Interviewer: The target is a YtkA-like domain-containing protein from Planococcaceae: MKKFAWLGIPLLLLAACGSEEAESSGTGPQVEEVKVAFNTETQAEPAEEVVLSVTITQGDEAVEDADEVVYEVWQSGDRNNSEMIPAEHTENGVYEAQINFEEEGLYYMQAHTTARSLHVMPKQELTVGDPDPASIISDDSDDAQGMDKMEDHSEH

The starting minibinder is: SPEQELYRYLKANYDYYRKNPPSKKEQEAVLNFLEELRRRGIYVDLISYMKYKFKKLFEEQNAQ

The two are predicted to dock like this:
């Protein structure tokens, strides 16, 4: 009973219910999805500046007023130490940021995009340098499915 | 979609706390809730982002 007497959490829930924040923005079926497509290359060299870049569209229109784009970048197998890099709109629905990689390896970039009341998060690989394939630690993300007792090693 | 509904819920809480700075105990409760979802593997990509947002907000507020 003590925990449910915490006023901040219950009050916040009530405020959210009354705020209508999910209301008009999602009014009616939005037939056209928000698409977020990477422009960033899949190969880079250590210490090279990499331009993180996506193009955001809805239907045929550029989305130039996304609420936020933040790139999450991590080395495969080490997402707990990911770096979050806010992007800025340049033009025509393109959102950019910059990063340098000091170590060779397989990395992932994920573009956390908030636009049109949706959160869309495409992910792309980036290989930095020429890492030894045997040294690459698999990403712990289970997006690939088959997580039960069947890991990707069955493809060897 | 359930993931978009969770996003809207977390966003509403974020917007509320931006205007109504929570106590340290409330901050811990929010972050512990998000960490529990991450541990359970529930929408880990969304949770990773939302943890970043709440941590950044609370750090900025605590520096006031």
């Amino acid at each position: 009973m003590k925990k449910f007497a915490w006023l901040g959490i219950p009050l916040l829930l009530l405020a959210a219910c009354g705020s209508e924040e999910a209301e008009s923005s999602g009014t009616g079926p939005q037939v056209e999805e928000v698409k977020v497509a990477f422009n960033t290359e899949t190969q880079a060299e250590p210490a090279e500046e990499v331009v993180l870049s996506v193009t955001i569209t809805q239907g045929d229109e550029a989305v130039e007023d996304a609420d936020e784009v933040v790139y999450e970048v991590w080395q495969s197998g080490d997402r707990n130490n990911s770096e979050m890099i806010p992007a800025e709109h340049t033009e025509n629905g393109v959102y950019e940021a910059q990063i340098n990689f000091e170590e060779e390896g397989l990395y992932y970039m994920q573009a956390h995009t908030t636009a049109r009341s949706l959160h869309v998060m495409p992910k792309q690989e980036l290989t930095v340098g020429d890492p030894d394939p045997a040294s690459i630690i698999s990403d712990d993300s289970d997006d690939a499915q088959g997580m039960d007792k069947m890991e990707d090693h069955s493809e060897h | 979609s359930p993931e978009q509904e969770l996003y809207r819920y977390l966003k509403a809480n974020y917007d509320y706390y931006r205007k109504n700075p929570p106590s340290k105990k409330e901050q811990e409760a929010v972050l512990n809730f998000l960490e529990e979802l991450r541990r359970r593997g529930i929408y880990v990509d969304l949770i990773s982002y939302m943890k970043y947002k709440f941590k950044k907000l609370f750090e900025e507020q605590n520096a006031q």

Designer: All structures and binding outcomes here are computer predictions, not measurements.

Interviewer: What does Y7F/A12T do to the binder?

Designer: It outperforms the start in silico and becomes the reference for further substitutions. In helix 1, Tyr7 packs against only the target's His119, whereas Phe7, in a shifted pose, also reaches Thr114 and Leu118. Losing the hydroxyl may suit this partly nonpolar patch. Neither Ala12 nor Thr12 makes steady contact, though the pairing leaves the credit uncertain.

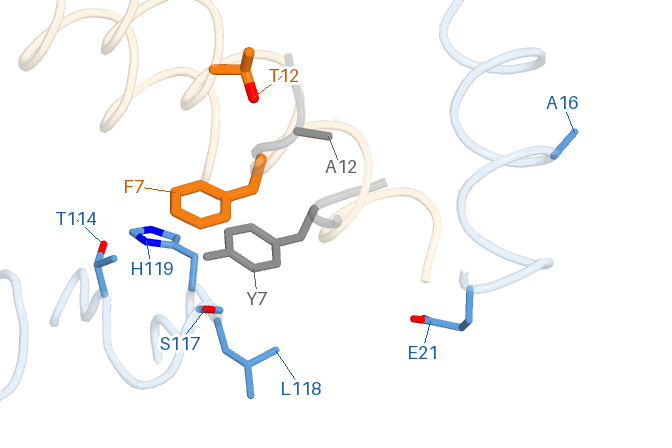
Y7F/A12T near target Thr114, Leu118 and His119, with old side chains gray, new ones orange and target residues blue. Each close-up shows one of several predicted models, with close polar atoms joined by dashes; some don't hold up in repeat predictions, and the text doesn't count them.

Interviewer: How about E26D/L46A?

Designer: Predicted binding is greatly reduced. Leu46, in helix 3, rests on the target's His119, while the smaller alanine only grazes Met121. Binder position 26, in helix 2, has no steady contact either way, so lost hydrophobic packing is the likelier cause.

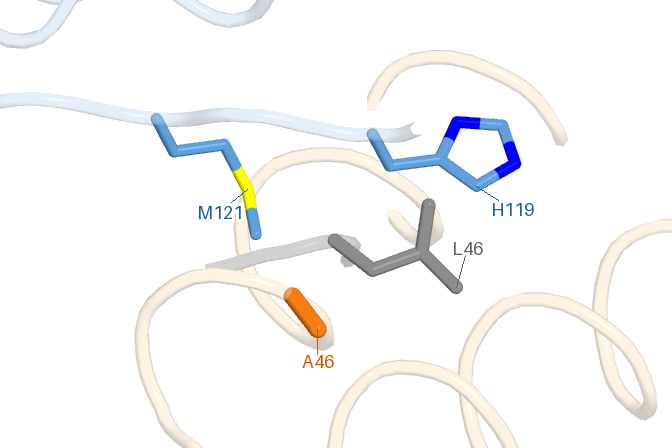
L46A beside target His119 and Met121.

Interviewer: And Y16E/S48E/K53Q?

Designer: It scores far below the reference, with no reliable pose. In the reference, Ser48 hydrogen-bonds to the target's Glu72, Lys53 forms a salt bridge with its Glu68, and Tyr16 has no steady partner. Adding negative charge and removing a positive one probably suits this acidic surface badly.

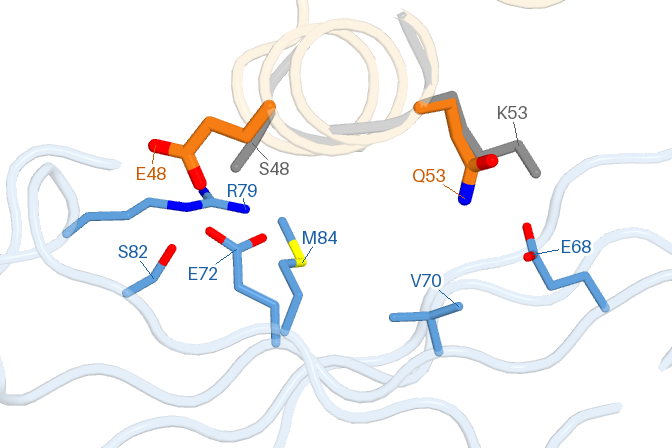
S48E/K53Q laid onto the reference pose, near target Glu68 and Glu72.

Interviewer: What happens with F7H/D45E/S48W?

Designer: It is a much poorer predicted binder and cannot be placed confidently. Besides altering Phe7 and Ser48, it lengthens Asp45, which forms a salt bridge with the target's Arg79, hydrogen-bonds to Gln110 and packs against Met121. Any of these substitutions could be responsible.

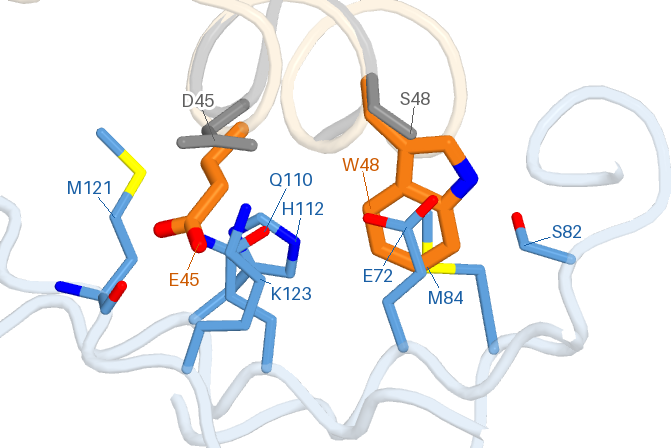
D45E/S48W laid onto the reference pose, near target Glu72, Gln110 and Met121.

Interviewer: What about F7L alone?

Designer: It underperforms in silico. Leucine keeps the target's His119 but misses Thr114 and Leu118. As the pose shifts, binder Gln4 loses its hydrogen bond to the His119 backbone, and Leu46 also leaves that histidine. New packing against target Trp6 apparently cannot replace what the flat ring provides.

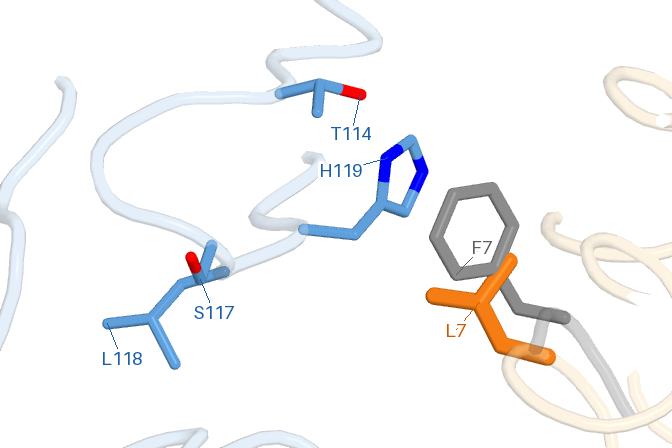
F7L beside target Thr114, Leu118 and His119.

Interviewer: How does A29L/L46E/Y52N fare?

Designer: Predicted binding falls sharply, and the binder sits differently. Tyr52 lies against the target's Val70 and Met84, but Asn52 finds no steady partner. Glu46 hydrogen-bonds to target Tyr108 and Ser138 instead of packing against His119, and binder position 29 stays out of contact. Polar replacements probably undo helix 3's hydrophobic fit.

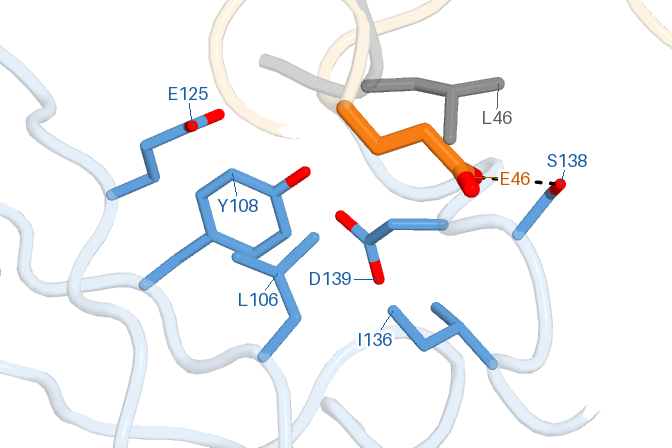
L46E near target Tyr108 and Ser138, with the old binder laid onto the new pose.

Interviewer: And F7M?

Designer: It scores below the reference. Like leucine, methionine holds only the target's His119, and binder Gln4 and Leu46 again lose their contacts with that residue. Hydrophobicity alone seems insufficient at position 7.

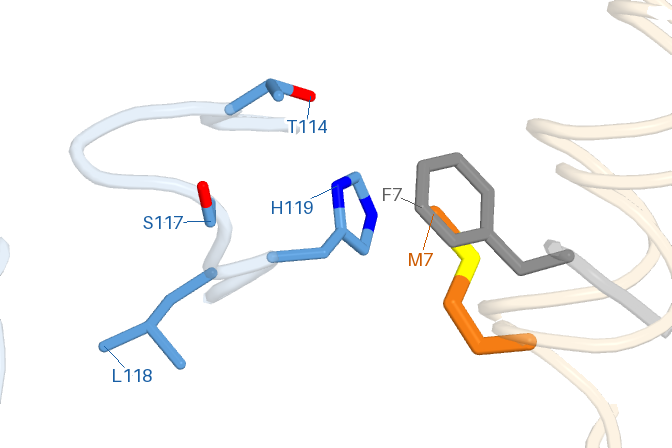
F7M beside target Thr114, Leu118 and His119.

Interviewer: What comes of F33I/Y52A?

Designer: It underperforms badly in silico, leaving no dependable pose. Binder Phe33 has no steady target contact, though it may support the fold. Alanine removes the ring that covers the target's Val70 and Met84, a plausible cause that this pair does not isolate.

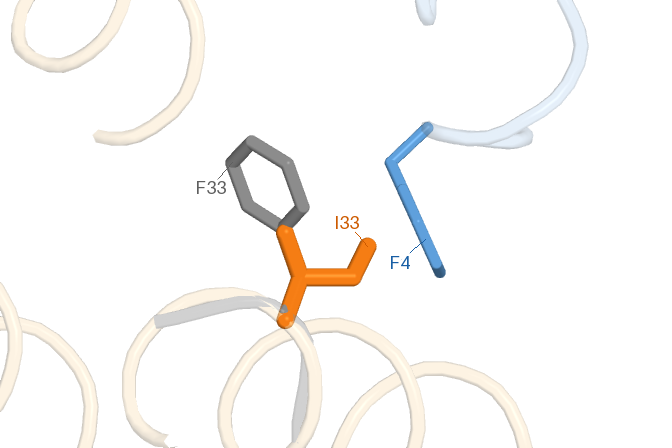
F33I laid onto the reference pose, near target Phe4.

Interviewer: And R40Q/D45T?

Designer: This design is a far poorer predicted binder, and its placement is uncertain. Binder Arg40 makes no lasting contact, so suspicion falls on Thr45, which lacks the charge to pair with the target's Arg79.

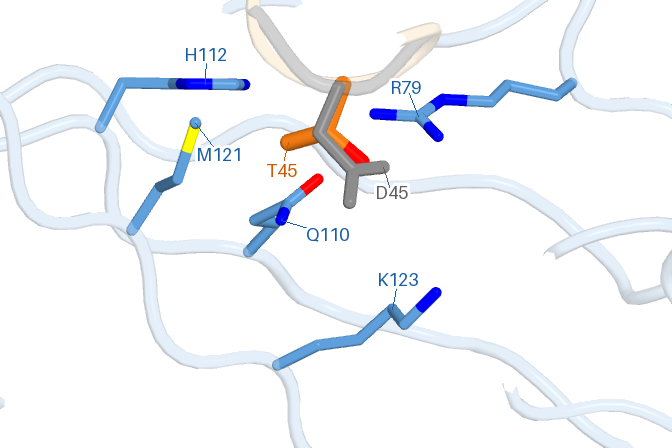
D45T laid onto the reference pose, near target Arg79, Gln110 and Met121.

Interviewer: What does D45Q do by itself?

Designer: It scores far below the reference. Glutamine packs against the target's Arg79, Gln110 and Met121 and hydrogen-bonds to Asp142, but the Arg79 salt bridge and Gln110 hydrogen bond are gone. That suggests the site needs a short, charged side chain.

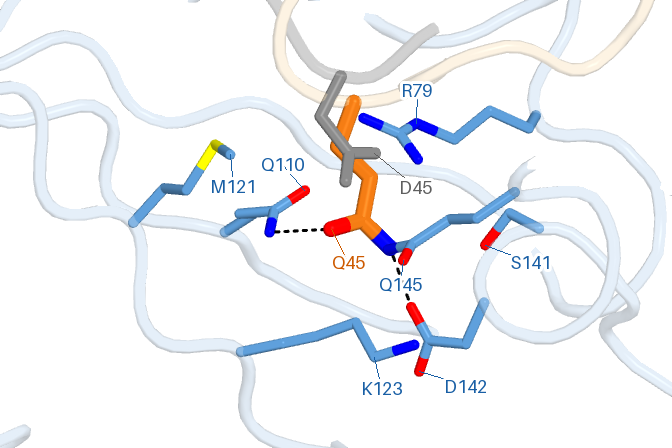
D45Q among target Arg79, Gln110, Met121 and Asp142.

Interviewer: How about Y9L/T12Y/V30I?

Designer: Predicted binding is essentially unchanged, so the reference stays. Tyr12 gains packing against the target's Leu14, and Phe33 against its Trp6 and Leu7. Binder position 9 only brushes the target before and after, and position 30 stays clear. Extra contact with this N-terminal stretch seems to add little.

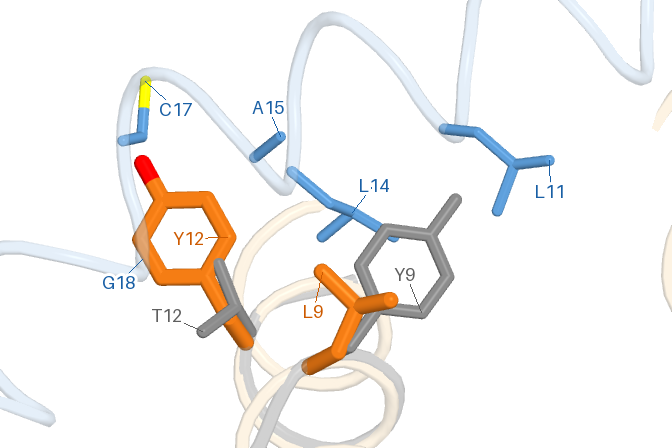
Y9L/T12Y near target Leu14 and Ala15, with the old binder laid onto the new pose.

Interviewer: And E5L/A29V/Y49V?

Designer: It underperforms heavily in silico, with no trustworthy pose. Tyr49 hydrogen-bonds to the target's Glu68 and Thr114 and packs against His112 and His119. Valine has neither the reach nor the hydroxyl, which probably outweighs any relief from removing binder Glu5 near target Glu21. Binder Ala29 has no steady contact to lose.

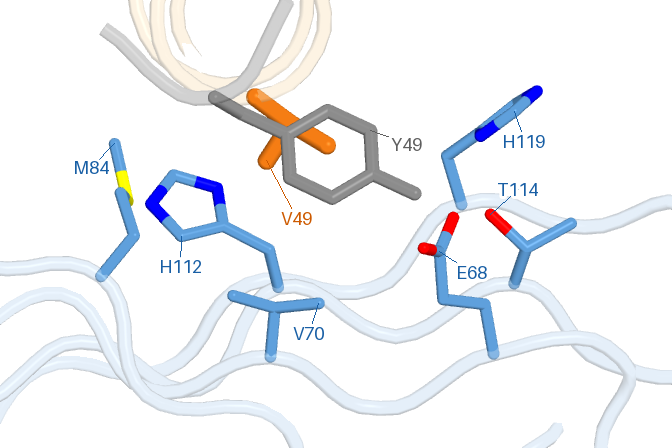
Y49V near target Glu68, His112, Thr114 and His119.

Interviewer: What happens with S48I?

Designer: Predicted binding is improved, and this becomes the reference. Serine's hydrogen bond to the target's Glu72 gives way to isoleucine packing against Arg79, perhaps along the arginine's nonpolar stem. The shifted pose also lets binder Arg8 hydrogen-bond to the backbone of target Ser117.

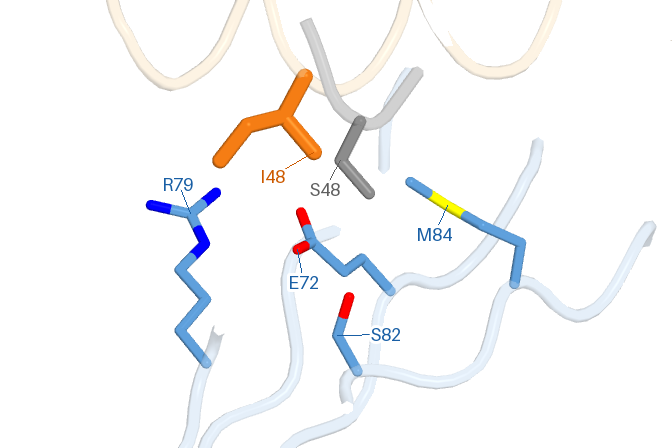
S48I near target Glu72 and Arg79.

Interviewer: How does Q4M/F33V/Y52R compare?

Designer: It scores far below the new reference and has no convincing pose. Methionine cannot reproduce Gln4's side-chain hydrogen bond to the target's His119 backbone, and Arg52 would bring charge to its nonpolar Val70 and Met84. Binder Phe33 lacks steady contact, but its replacement could also contribute.

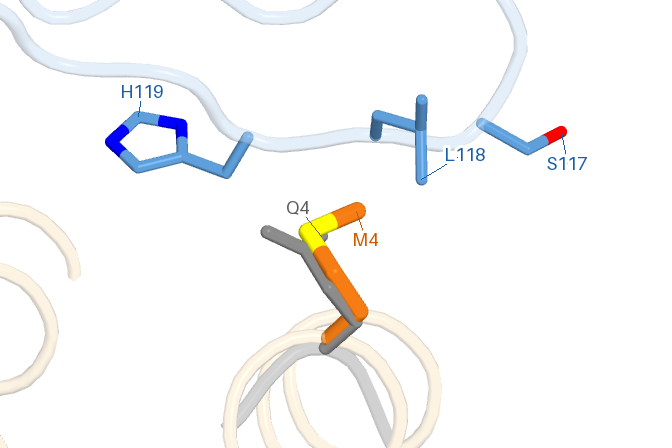
Q4M laid onto the reference pose, near target Leu118 and His119.

Interviewer: And Y9W/Y17L?

Designer: Predicted binding is much reduced, and no reliable pose emerges. In the reference, Tyr9 leans on the target's Leu11 and Leu14, while binder Tyr17 has no steady partner. Tryptophan may be too bulky, but the contacts do not explain so large a drop.

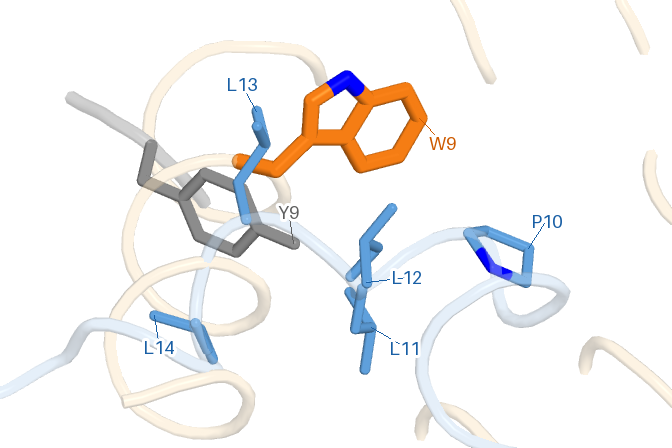
Y9W laid onto the reference pose, near target Leu11 and Leu14.

Interviewer: What about R18K/E26I/K51Q?

Designer: It outperforms the reference in silico and takes its place. None of these positions steadily touches the target before or after. The pose shifts and binder Arg38 gains a hydrogen bond to target Asn80, so the benefit may be indirect, and no single substitution can claim it.

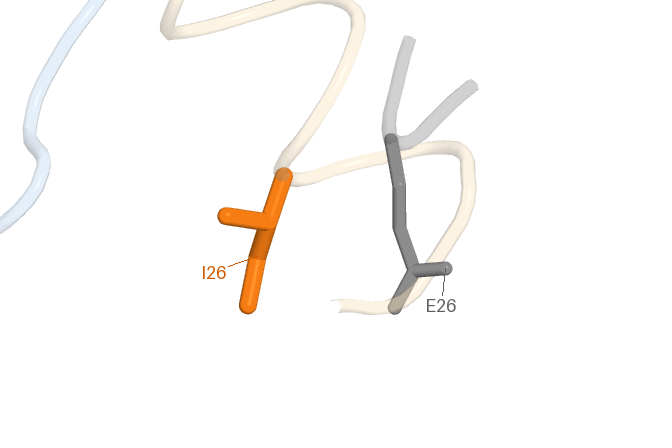
E26I, with no target residue close enough to be drawn.

Interviewer: How does F7Y/N13Y/I42K fare?

Designer: It is a poorer predicted binder. Tyr7 again contacts only the target's His119, giving up Thr114 and Leu118, and binder Tyr49 stops packing against target Glu68. Tyr13 gains packing and a backbone hydrogen bond at target Leu13, while binder loop position 42 stays out of contact. The result fits a preference for Phe7 without isolating it.

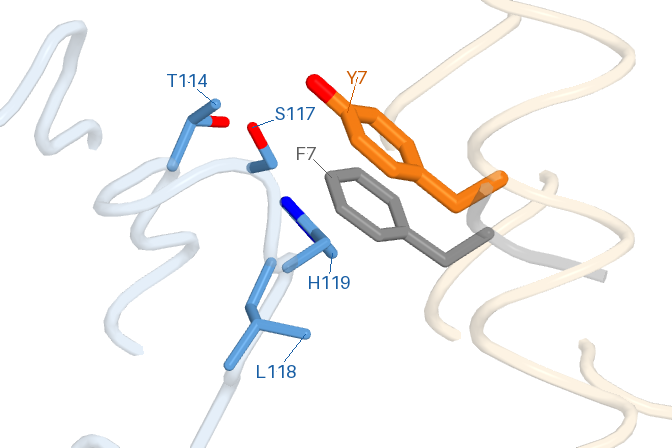
F7Y beside target Thr114, Leu118 and His119.

Interviewer: And Y9W/N13M/D45L?

Designer: It scores far below the reference, with its placement unresolved. Binder Tyr9 and Asn13 have little or no contact in this reference, whereas Asp45 now pairs with both Arg79 and Lys123 of the target. Leucine can form neither salt bridge, which is the likeliest explanation.

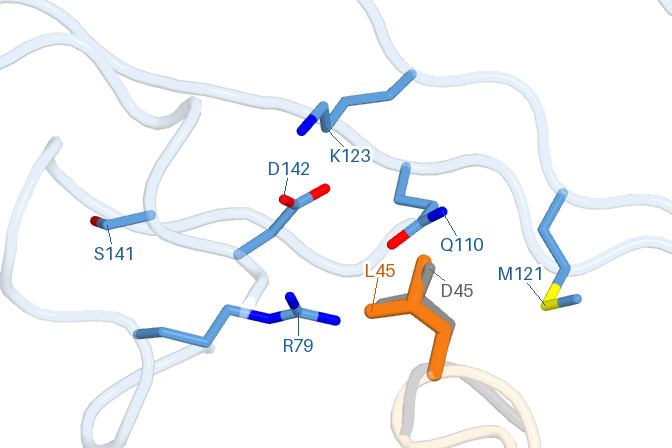
D45L near target Arg79, Gln110 and Lys123.

Interviewer: What does D45Y do?

Designer: Predicted binding is greatly reduced. Tyrosine packs against the target's Arg79, Gln110 and Met121 and hydrogen-bonds to Lys123 and Ser141, but forfeits the salt bridges and the Gln110 hydrogen bond. As with glutamine, neutral contacts appear a poor exchange for aspartate's charge.

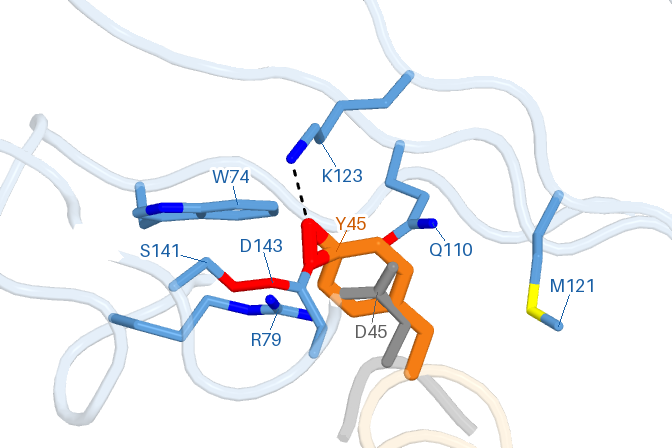
D45Y among target Arg79, Gln110, Met121 and Lys123.

Interviewer: Which design is best overall?

Designer: The one carrying Y7F/A12T/R18K/E26I/S48I/K51Q. It scores far above the start in silico, and its interface is confidently predicted: SPEQELFRYLKTNYDYYKKNPPSKKIQEAVLNFLEELRRRGIYVDLIIYMQYKFKKLFEEQNAQ

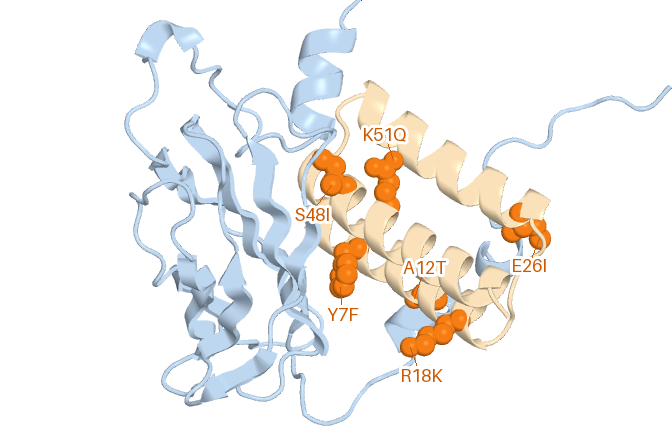
The final complex, with the target pale blue, the binder pale orange and side chains that differ from the start as orange spheres.

Interviewer: So what does this target want from a binder?

Designer: The predictions favor an interface carried by helix 3. Position 45 wants aspartate, facing the target's Arg79, Lys123 and Gln110, and position 48 does better with isoleucine against Arg79 than with serine. Combined substitutions suggest, less directly, keeping Leu46 on the target's His119, Tyr49 among its Glu68, His112 and His119, Tyr52 over its Val70 and Met84, and Lys53 paired with its Glu68.

On helix 1, they favor Phe7 against the target's Thr114, Leu118 and His119, probably helped by Gln4's hydrogen bond to the backbone there. They argue against neutralizing Asp45 or putting leucine or methionine at position 7 and, more tentatively, against small or polar replacements at 46, 49 and 52 or added negative charge near the target's Glu68 and Glu72.